# Shaping a nanobody interface on a SpoU methyltransferase

A tryptophan on a helix, with a valine and acidic side chains nearby, was the landmark of this binding site. It belonged to a tRNA/rRNA methyltransferase SpoU type domain-containing protein from Myxococcota, the target of a designed nanobody.

Target sequence: MLELPIHRSLRFVLSSPHYPENVGAICRAMKTMGFSRLGIVRPSRLAMPSHPMAVKMAVKSWDVLEAAEIYDNIHEAIVGSDFVIGSTARRGVSGVLHPRPLAEKAVAWAAQGKRVSFLFGNEKSGLTSEELGLCDFIVRVPIAADQPSLNLAQAVQILTYELFSCALEQRAKTQG

Starting nanobody: EVQLVESGGGLVQAGGSLRLSCVASGIGANLDLMAWYRQPPGNERDWVATIVEDRTYYADSVKGRFTVSRDNAKNTLYLQMNSLEPEDTATYYCWDVNREIWGQGTLVTVSS

Modelled complex:
Amino acid sequence: MLELPIHRSLRFVLSSPHYPENVGAICRAMKTMGFSRLGIVRPSRLAMPSHPMAVKMAVKSWDVLEAAEIYDNIHEAIVGSDFVIGSTARRGVSGVLHPRPLAEKAVAWAAQGKRVSFLFGNEKSGLTSEELGLCDFIVRVPIAADQPSLNLAQAVQILTYELFSCALEQRAKTQG
Amino acid sequence: EVQLVESGGGLVQAGGSLRLSCVASGIGANLDLMAWYRQPPGNERDWVATIVEDRTYYADSVKGRFTVSRDNAKNTLYLQMNSLEPEDTATYYCWDVNREIWGQGTLVTVSS
């Protein structure tokens, strides 16, 4: 398994997920891009990592699912982070970054040994204004349509891909 | 078609043990991803345990007391239940998670 500084330094935090299928699909999305550090804040009873539907969706990524840490609140989940990045689908938020410029920052921070937490809100409401207020940076995945919005696991897949792709490019520059 | 048949339920005193079996049969039957649920009298089905490959997962209420296992050669899923308590009284069902197929259930009654 290829391991880069981003894989040690970055973790992903789900705030109050509602659906076990998304928790499992996120584990798979993370693992395909080499990430393994998942935190979950106040999952619903149905969205616990042990739920059979989460296990079903986490195909060959059960180690990510099993290692997931459960927190009572968002502040516990971000303890020790040097940077906190929030994901939002909301179009009216000023100062948001697109995935690639954000990934470039995160790759550079990881190379410096900085710890970075990416926060994702629940399927129905996203991150709250309070949760967004904890973030140093906000990222939004641009989409062409007003509807449908990205599914939570799809958003994680896109961001983990941009992080990994950016890290591979940076590695190629420093080795070539 | 795939069928699941549970067995091994019965009456047991508190502190006792039972082993439940769930036999999968039919073309394409396998135990790749299986779960046990239970339905206490007058209540909804509650998740108990899940098994996939060499991994097992348990509800907090049964951890340390129940063990899920399987024998792929016999297409049989097992639930070993130890240190049974009256609140474990329920109809126990096996569930093929991928095929979304339930067995018919086996009743476990734990007397005080």
């Amino acid at each position: 398994m290829l391991e880069l500084p981003i894989h040690r330094s970055l973790r992903f935090v789900l705030s109050s997920p509602h659906y076990p299928e998304n928790v499992g699909a996120i584990c798979r999305a993370m693992k395909t891009m080499g990430f393994s550090r998942l935190g979950i804040v106040r999952p619903s009873r149905l969205a616990m990592p042990s739920h059979p539907m989460a296990v079903k969706m986490a195909v060959k990524s059960w180690d990510v699912l099993e290692a997931a840490e459960i927190y009572d609140n968002i502040h516990e989940a971000i303890v020790g982070s040097d940077f906190v990045i929030g994901s939002t689908a909301r179009r009216g938020v000023s100062g948001v970054l697109h995935p690639r410029p954000l990934a470039e920052k995160a790759v550079a921070w990881a190379a410096q040994g900085k710890r970075v937490s990416f926060l994702f809100g629940n399927e129905k409401s996203g991150l709250t204004s309070e949760e967004l207020g904890l973030c140093d940076f906000i990222v939004r995945v641009p989409i062409a349509a007003d509807q449908p919005s990205l599914n939570l696991a799809q958003a994680v897949q896109i961001l983990t891909y941009e992080l990994f792709s950016c890290a591979l490019e940076q590695r190629a520059k420093t080795q070539g | 078609e795939v069928q699941l048949v549970e067995s091994g339920g019965g009456l047991v005193q508190a502190g006792g043990s039972l082993r439940l079996s769930c036999v999968a049969s039919g073309i394409g039957a396998n135990l790749d991803l299986m779960a046990w649920y239970r339905q206490p009298p007058g209540n909804e089905r509650d998740w108990v345990a899940t098994i996939v490959e060499d991994r097992t997962y348990y509800a907090d209420s049964v951890k340390g007391r129940f063990t899920v296992s399987r024998d792929n050669a016999k297409n049989t899923l097992y639930l070993q239940m130890n240190s049974l308590e009256p609140e474990d009284t329920a109809t126990y069902y096996c569930w093929d998670v991928n095929r979304e197929i339930w067995g018919q259930g086996t009743l476990v009654t734990v007397s005080s």

All structures were computer models, and the effects on binding were predicted from them rather than measured. Numbering runs sequentially along each chain, not by an antibody scheme.

Initially, the binder's CDR2 met target Val55, Lys60, Trp62 and Glu66. Its framework lay against target Ser50 and Pro52, while CDR1 and CDR3 converged on target Lys56. Each variant was built on the running best.

## CDR2 and the surface around target Trp62

For the binder carrying V52T and Y57F, predicted association was strongly disfavored relative to the starting design. Binder Val52 had rested on target Val55 and Trp62, and binder Tyr57 had hydrogen-bonded to target Glu66. The variant could not be placed reliably, so its contacts offered no explanation, and it was dropped.

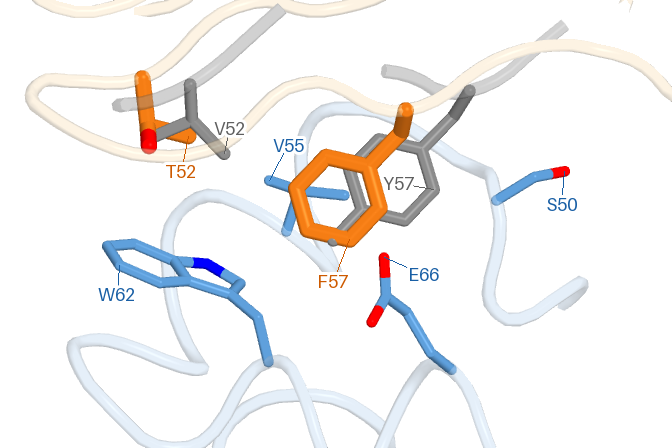
V52T and Y57F, with old side chains gray, new ones orange, and target Ser50, Val55, Trp62 and Glu66 blue. Here and below, any dashes link polar atoms that lie close in one sampled model; a bond that most other predictions lack is treated as absent in the text.

With T50P and R55F, the binder was predicted to bind more tightly. Binder Thr50 had only grazed target Ser50, Pro52 and Val55, whereas proline settled against them. At binder position 55, phenylalanine gave up arginine's salt bridge to target Glu66 but lay against target Val55, Trp62 and Glu66. Binder Asp46 also gained a salt bridge to target Arg45. Better nonpolar packing plausibly helped, though neither substitution could be credited alone. Both were carried forward.

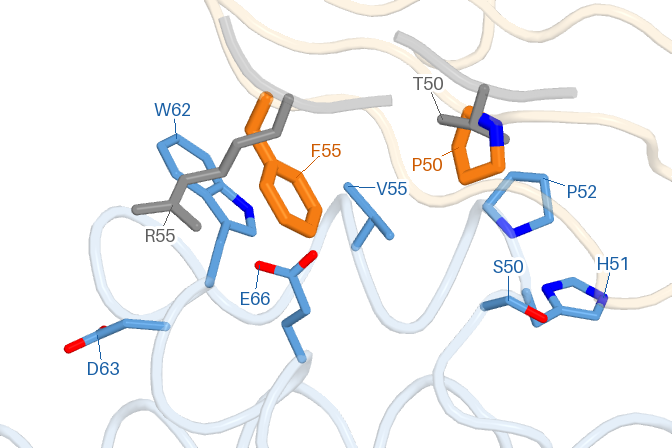
T50P and R55F among target Ser50, Pro52, Val55, Trp62 and Glu66.

Predicted binding after Y58L and N98Q was greatly reduced. Binder position 58 stayed at the fringe of target Ser50, while Gln98 in CDR3 lost the hydrogen bond that asparagine had made to target Lys56. Either substitution could have been responsible, and neither was kept.

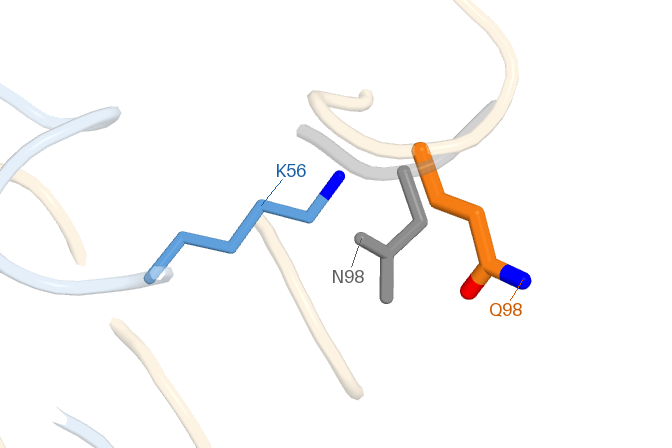
N98Q beside target Lys56.

For the binder carrying V52T alone, modelled association was favored over the running best. Threonine, similar to valine in shape but bearing a hydroxyl, remained against target Trp62. Binder Glu53 lost its contacts with target Lys60 and Trp62, so the contacts did not account for the gain. V52T joined the running best.

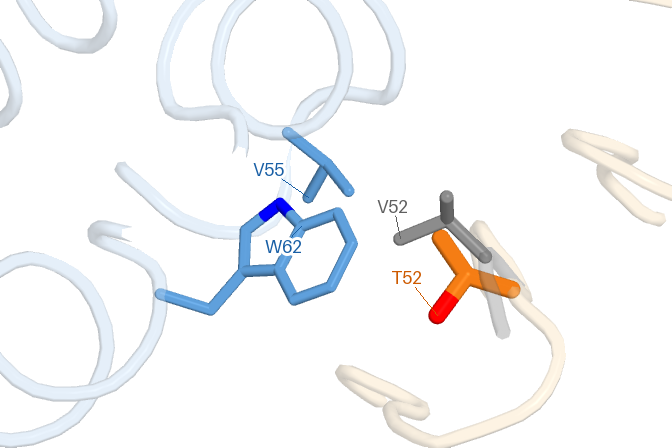
V52T beside target Val55 and Trp62.

With Y58R, the binder was expected to bind far more loosely. Binder Tyr58 had merely brushed target Ser50, and arginine found no lasting partner. Neighboring Tyr57 also lost contact with target Leu65. The ring at position 58 may have supported the shape of CDR2, and it was retained.

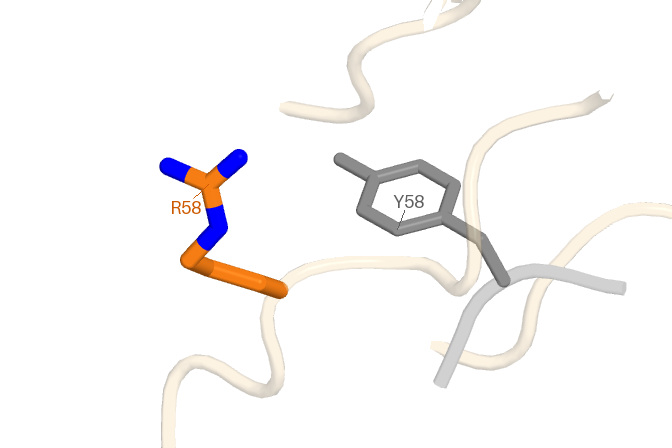
Y58R, with the old binder overlaid on the new pose and no target residue near enough to draw.

Computed binding after Y57F was improved. Binder Tyr57 had touched target Pro49, Ser50, Leu65 and Glu66; phenylalanine left Pro49 and added target Val55 and Trp62. Removing the hydroxyl probably let the ring sit better on this nonpolar patch, and Y57F was carried forward.

V52T and Y57F had thus each helped, although together they had fared badly in the starting design. One possible reason was that the hydrogen bond from binder Tyr57 to target Glu66 had disappeared when T50P and R55F arrived, leaving the hydroxyl dispensable.

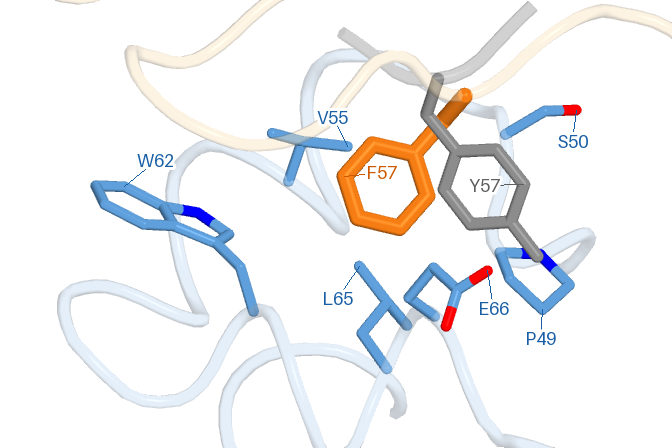
Y57F among target Pro49, Ser50, Val55, Trp62, Leu65 and Glu66.

## The CDR2 rings and the CDR3 edge

For the binder carrying F55Y and V97A, predicted association was strongly disfavored. Binder Tyr55 hydrogen-bonded to target Glu66, and binder Ala97 touched target Pro52 where valine had touched Lys56. The whole pose shifted, breaking framework contacts with target Arg45 and Leu46. The new hydrogen bond apparently could not repay those losses, and the pair was discarded.

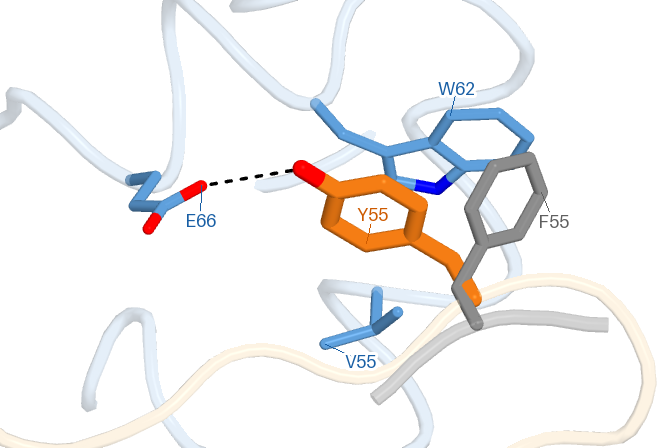
F55Y near target Val55, Trp62 and Glu66, with the old binder overlaid on the new pose.

With F57W and Y58D, the binder was predicted to hold the target much more loosely. Binder Trp57 kept phenylalanine's partners and added target Pro49, while binder Asp58 made a backbone hydrogen bond to target Ser50. These added contacts did not explain the decline. Crowding by the larger ring or removal of binder Tyr58 might have caused it, and the running best stood.

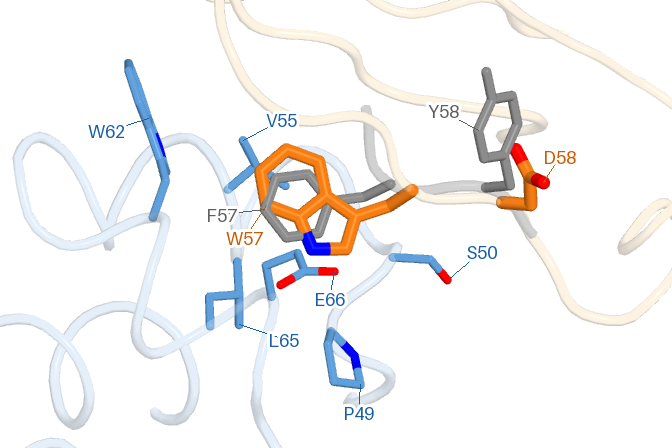
F57W and Y58D among target Pro49, Ser50, Val55, Trp62, Leu65 and Glu66.

Modelled binding after N98L was essentially unchanged. Binder Asn98 by then only skimmed target Lys56. Leucine leaned on that lysine, and binder Glu100 formed a salt bridge to it, but the extra contact brought no clear advantage. Asparagine stayed.

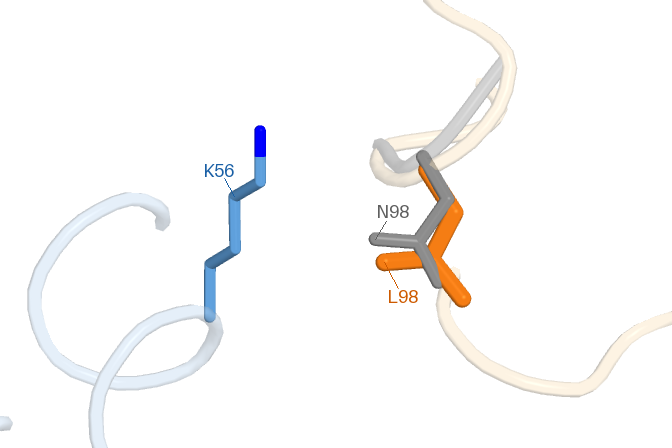
N98L beside target Lys56.

For the binder carrying F55R, computed association was on par with the running best. The restored arginine lay against target Trp62 and Asp63 and regained its salt bridge to Glu66. Its flat, charged end plausibly suited this aromatic and acidic surface as well as a ring did. This hinted that T50P had driven the earlier gain, although the background had since changed. Binder Phe55 was retained.

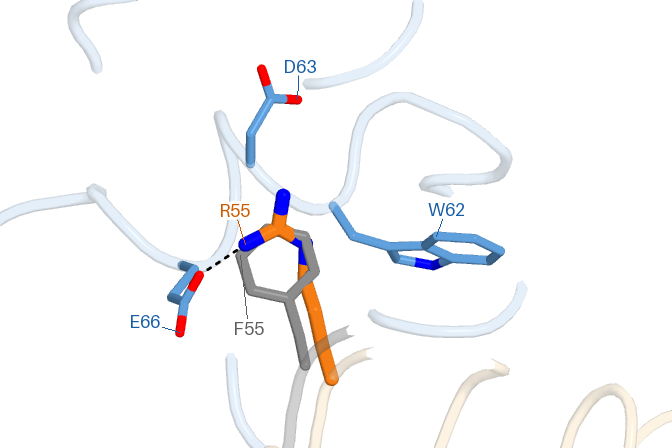
F55R beside target Trp62, Asp63 and Glu66.

With T52R, the binder was expected to bind more loosely. Arginine kept threonine's contact with target Trp62 and hydrogen-bonded to the backbone of target Lys56. However, binder Phe57 lost target Val55 and Trp62, suggesting that the long side chain disturbed its neighbor's packing. The substitution was dropped.

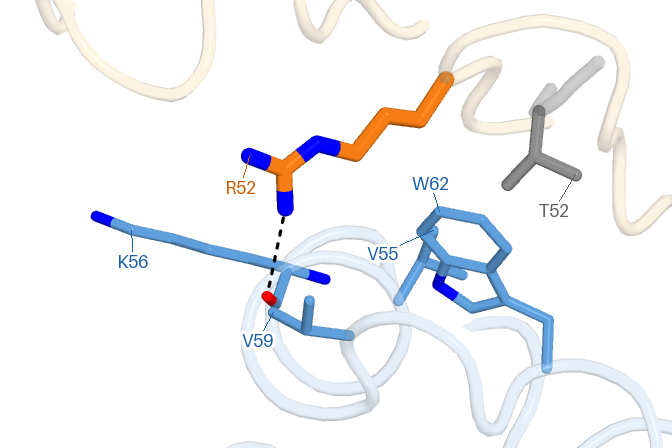
T52R among target Val55, Lys56, Val59 and Trp62.

Predicted binding after F57Q and V97Y fell sharply. Binder Phe57 had covered the patch around target Val55 and Trp62, and binder Val97 had met target Lys56. No dependable pose emerged for the variant, so loss of the central ring remained only a plausible cause. Neither substitution was kept.

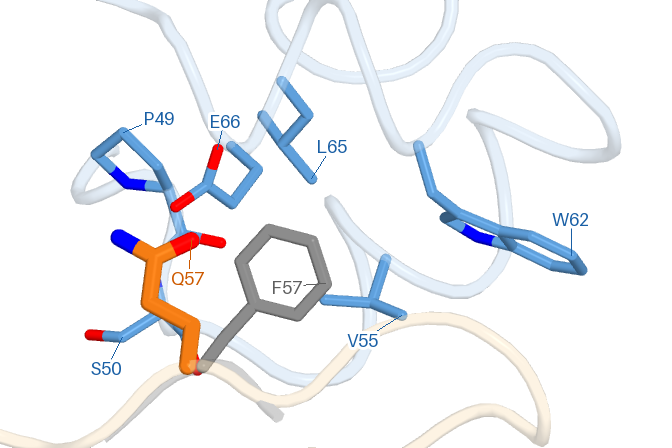
F57Q overlaid on the earlier design's pose, near target Ser50, Val55, Trp62, Leu65 and Glu66.

## Around target Ser50, Pro52 and Lys56

For the binder carrying A59V and N98T, modelled association was heavily disfavored. Binder position 59 still scarcely reached target Ser50, and binder Thr98 lost asparagine's faint contact with target Lys56. Binder Tyr37 and Trp47 came away from target Pro52 and Leu46, respectively, so the harm may have been indirect. The variant was set aside.

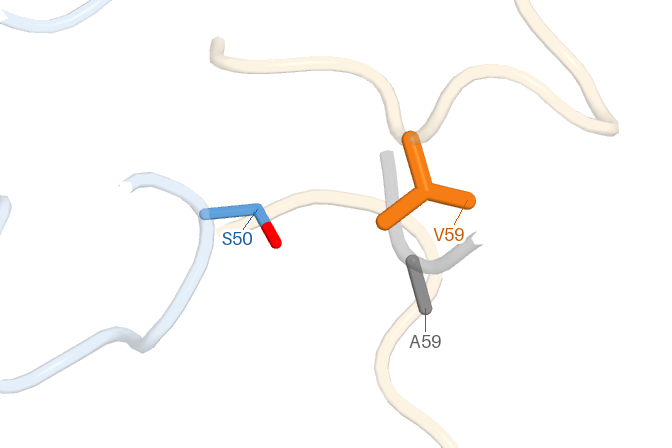
A59V beside target Ser50.

With L33F, the binder was predicted to bind less tightly. Leu33 in CDR1 had rested on target Lys56, and phenylalanine reached target Val55 as well. The contacts showed no cause for the decline, though a rigid ring may have fitted less comfortably. Leucine stayed.

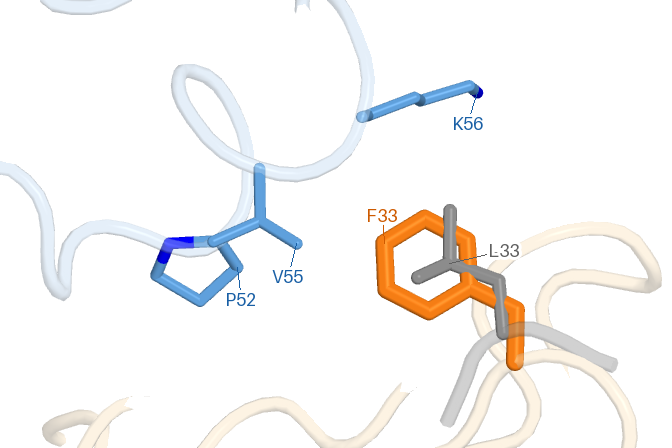
L33F near target Pro52, Val55 and Lys56.

Computed binding after Y58V and V97L was reduced. Binder Leu97 kept target Lys56, added a backbone hydrogen bond to it and reached target Pro52, while binder position 58 remained peripheral. Removing Tyr58 may again have been costly, but its effect was not isolated here. The pair was dropped.

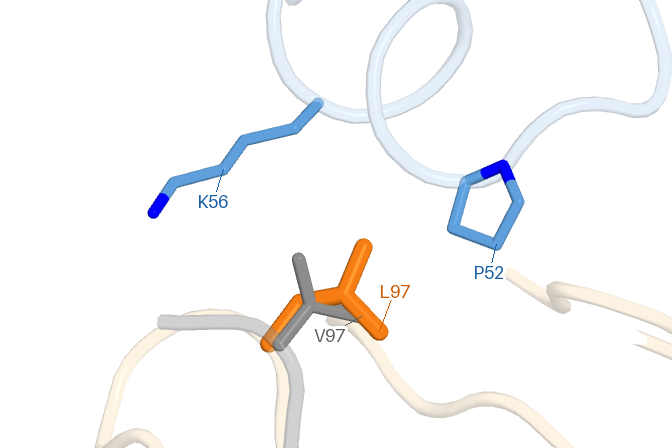
V97L beside target Pro52 and Lys56.

For the binder carrying P50Y, predicted association was strongly disfavored relative to the running best. Tyrosine hydrogen-bonded to the backbone of target Ser50 and touched target Val55, but lost proline's contact with target Pro52. Binder Leu33, Tyr37 and Asp46 also parted from target Lys56, Pro52 and Arg45, respectively. The ring was probably too large for this spot, and proline was retained.

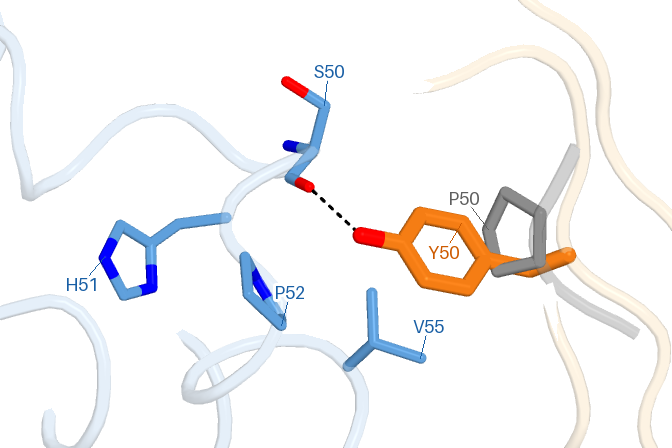
P50Y near target Ser50, His51, Pro52 and Val55, with the old binder overlaid on the new pose.

## The whole interface

The overall best design carried T50P, V52T, R55F and Y57F, all in CDR2. It was predicted to bind far better than the start, with a confidently modelled interface.

Final nanobody: EVQLVESGGGLVQAGGSLRLSCVASGIGANLDLMAWYRQPPGNERDWVAPITEDFTFYADSVKGRFTVSRDNAKNTLYLQMNSLEPEDTATYYCWDVNREIWGQGTLVTVSS

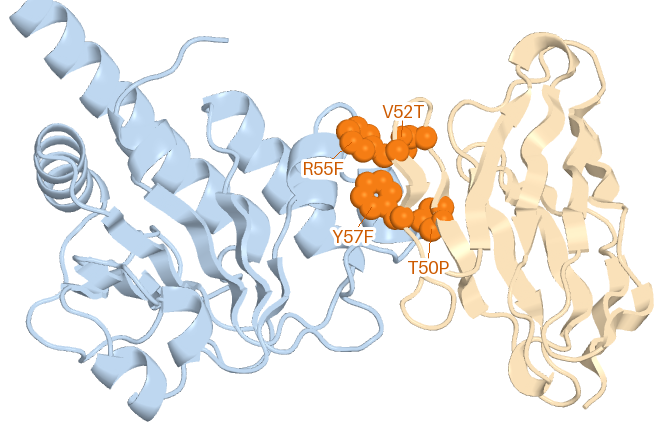
The final complex, with the target pale blue, the binder pale orange and the substituted side chains as orange spheres.

The predictions favored a CDR2 fitted closely to target Pro52, Val55 and Trp62. On the binder, that meant a compact proline at 50, a small threonine at 52 and phenylalanine at 57, the latter two helping once T50P and R55F were present. Position 55 accepted either phenylalanine or arginine against target Trp62, Asp63 and Glu66.

Around this core, binder Tyr37, Asp46 and Trp47 held the target loop from Arg45 to Pro52 through aromatic packing, hydrogen bonds and a salt bridge. The aliphatic binder residues Leu33 and Val97 met target Lys56.

The predictions disfavored the bulkier side chains tried at binder positions 33, 50 and 52, and every variant that replaced Tyr58, despite its minimal contact. A new hydrogen bond was a poor bargain when existing packing was lost with it.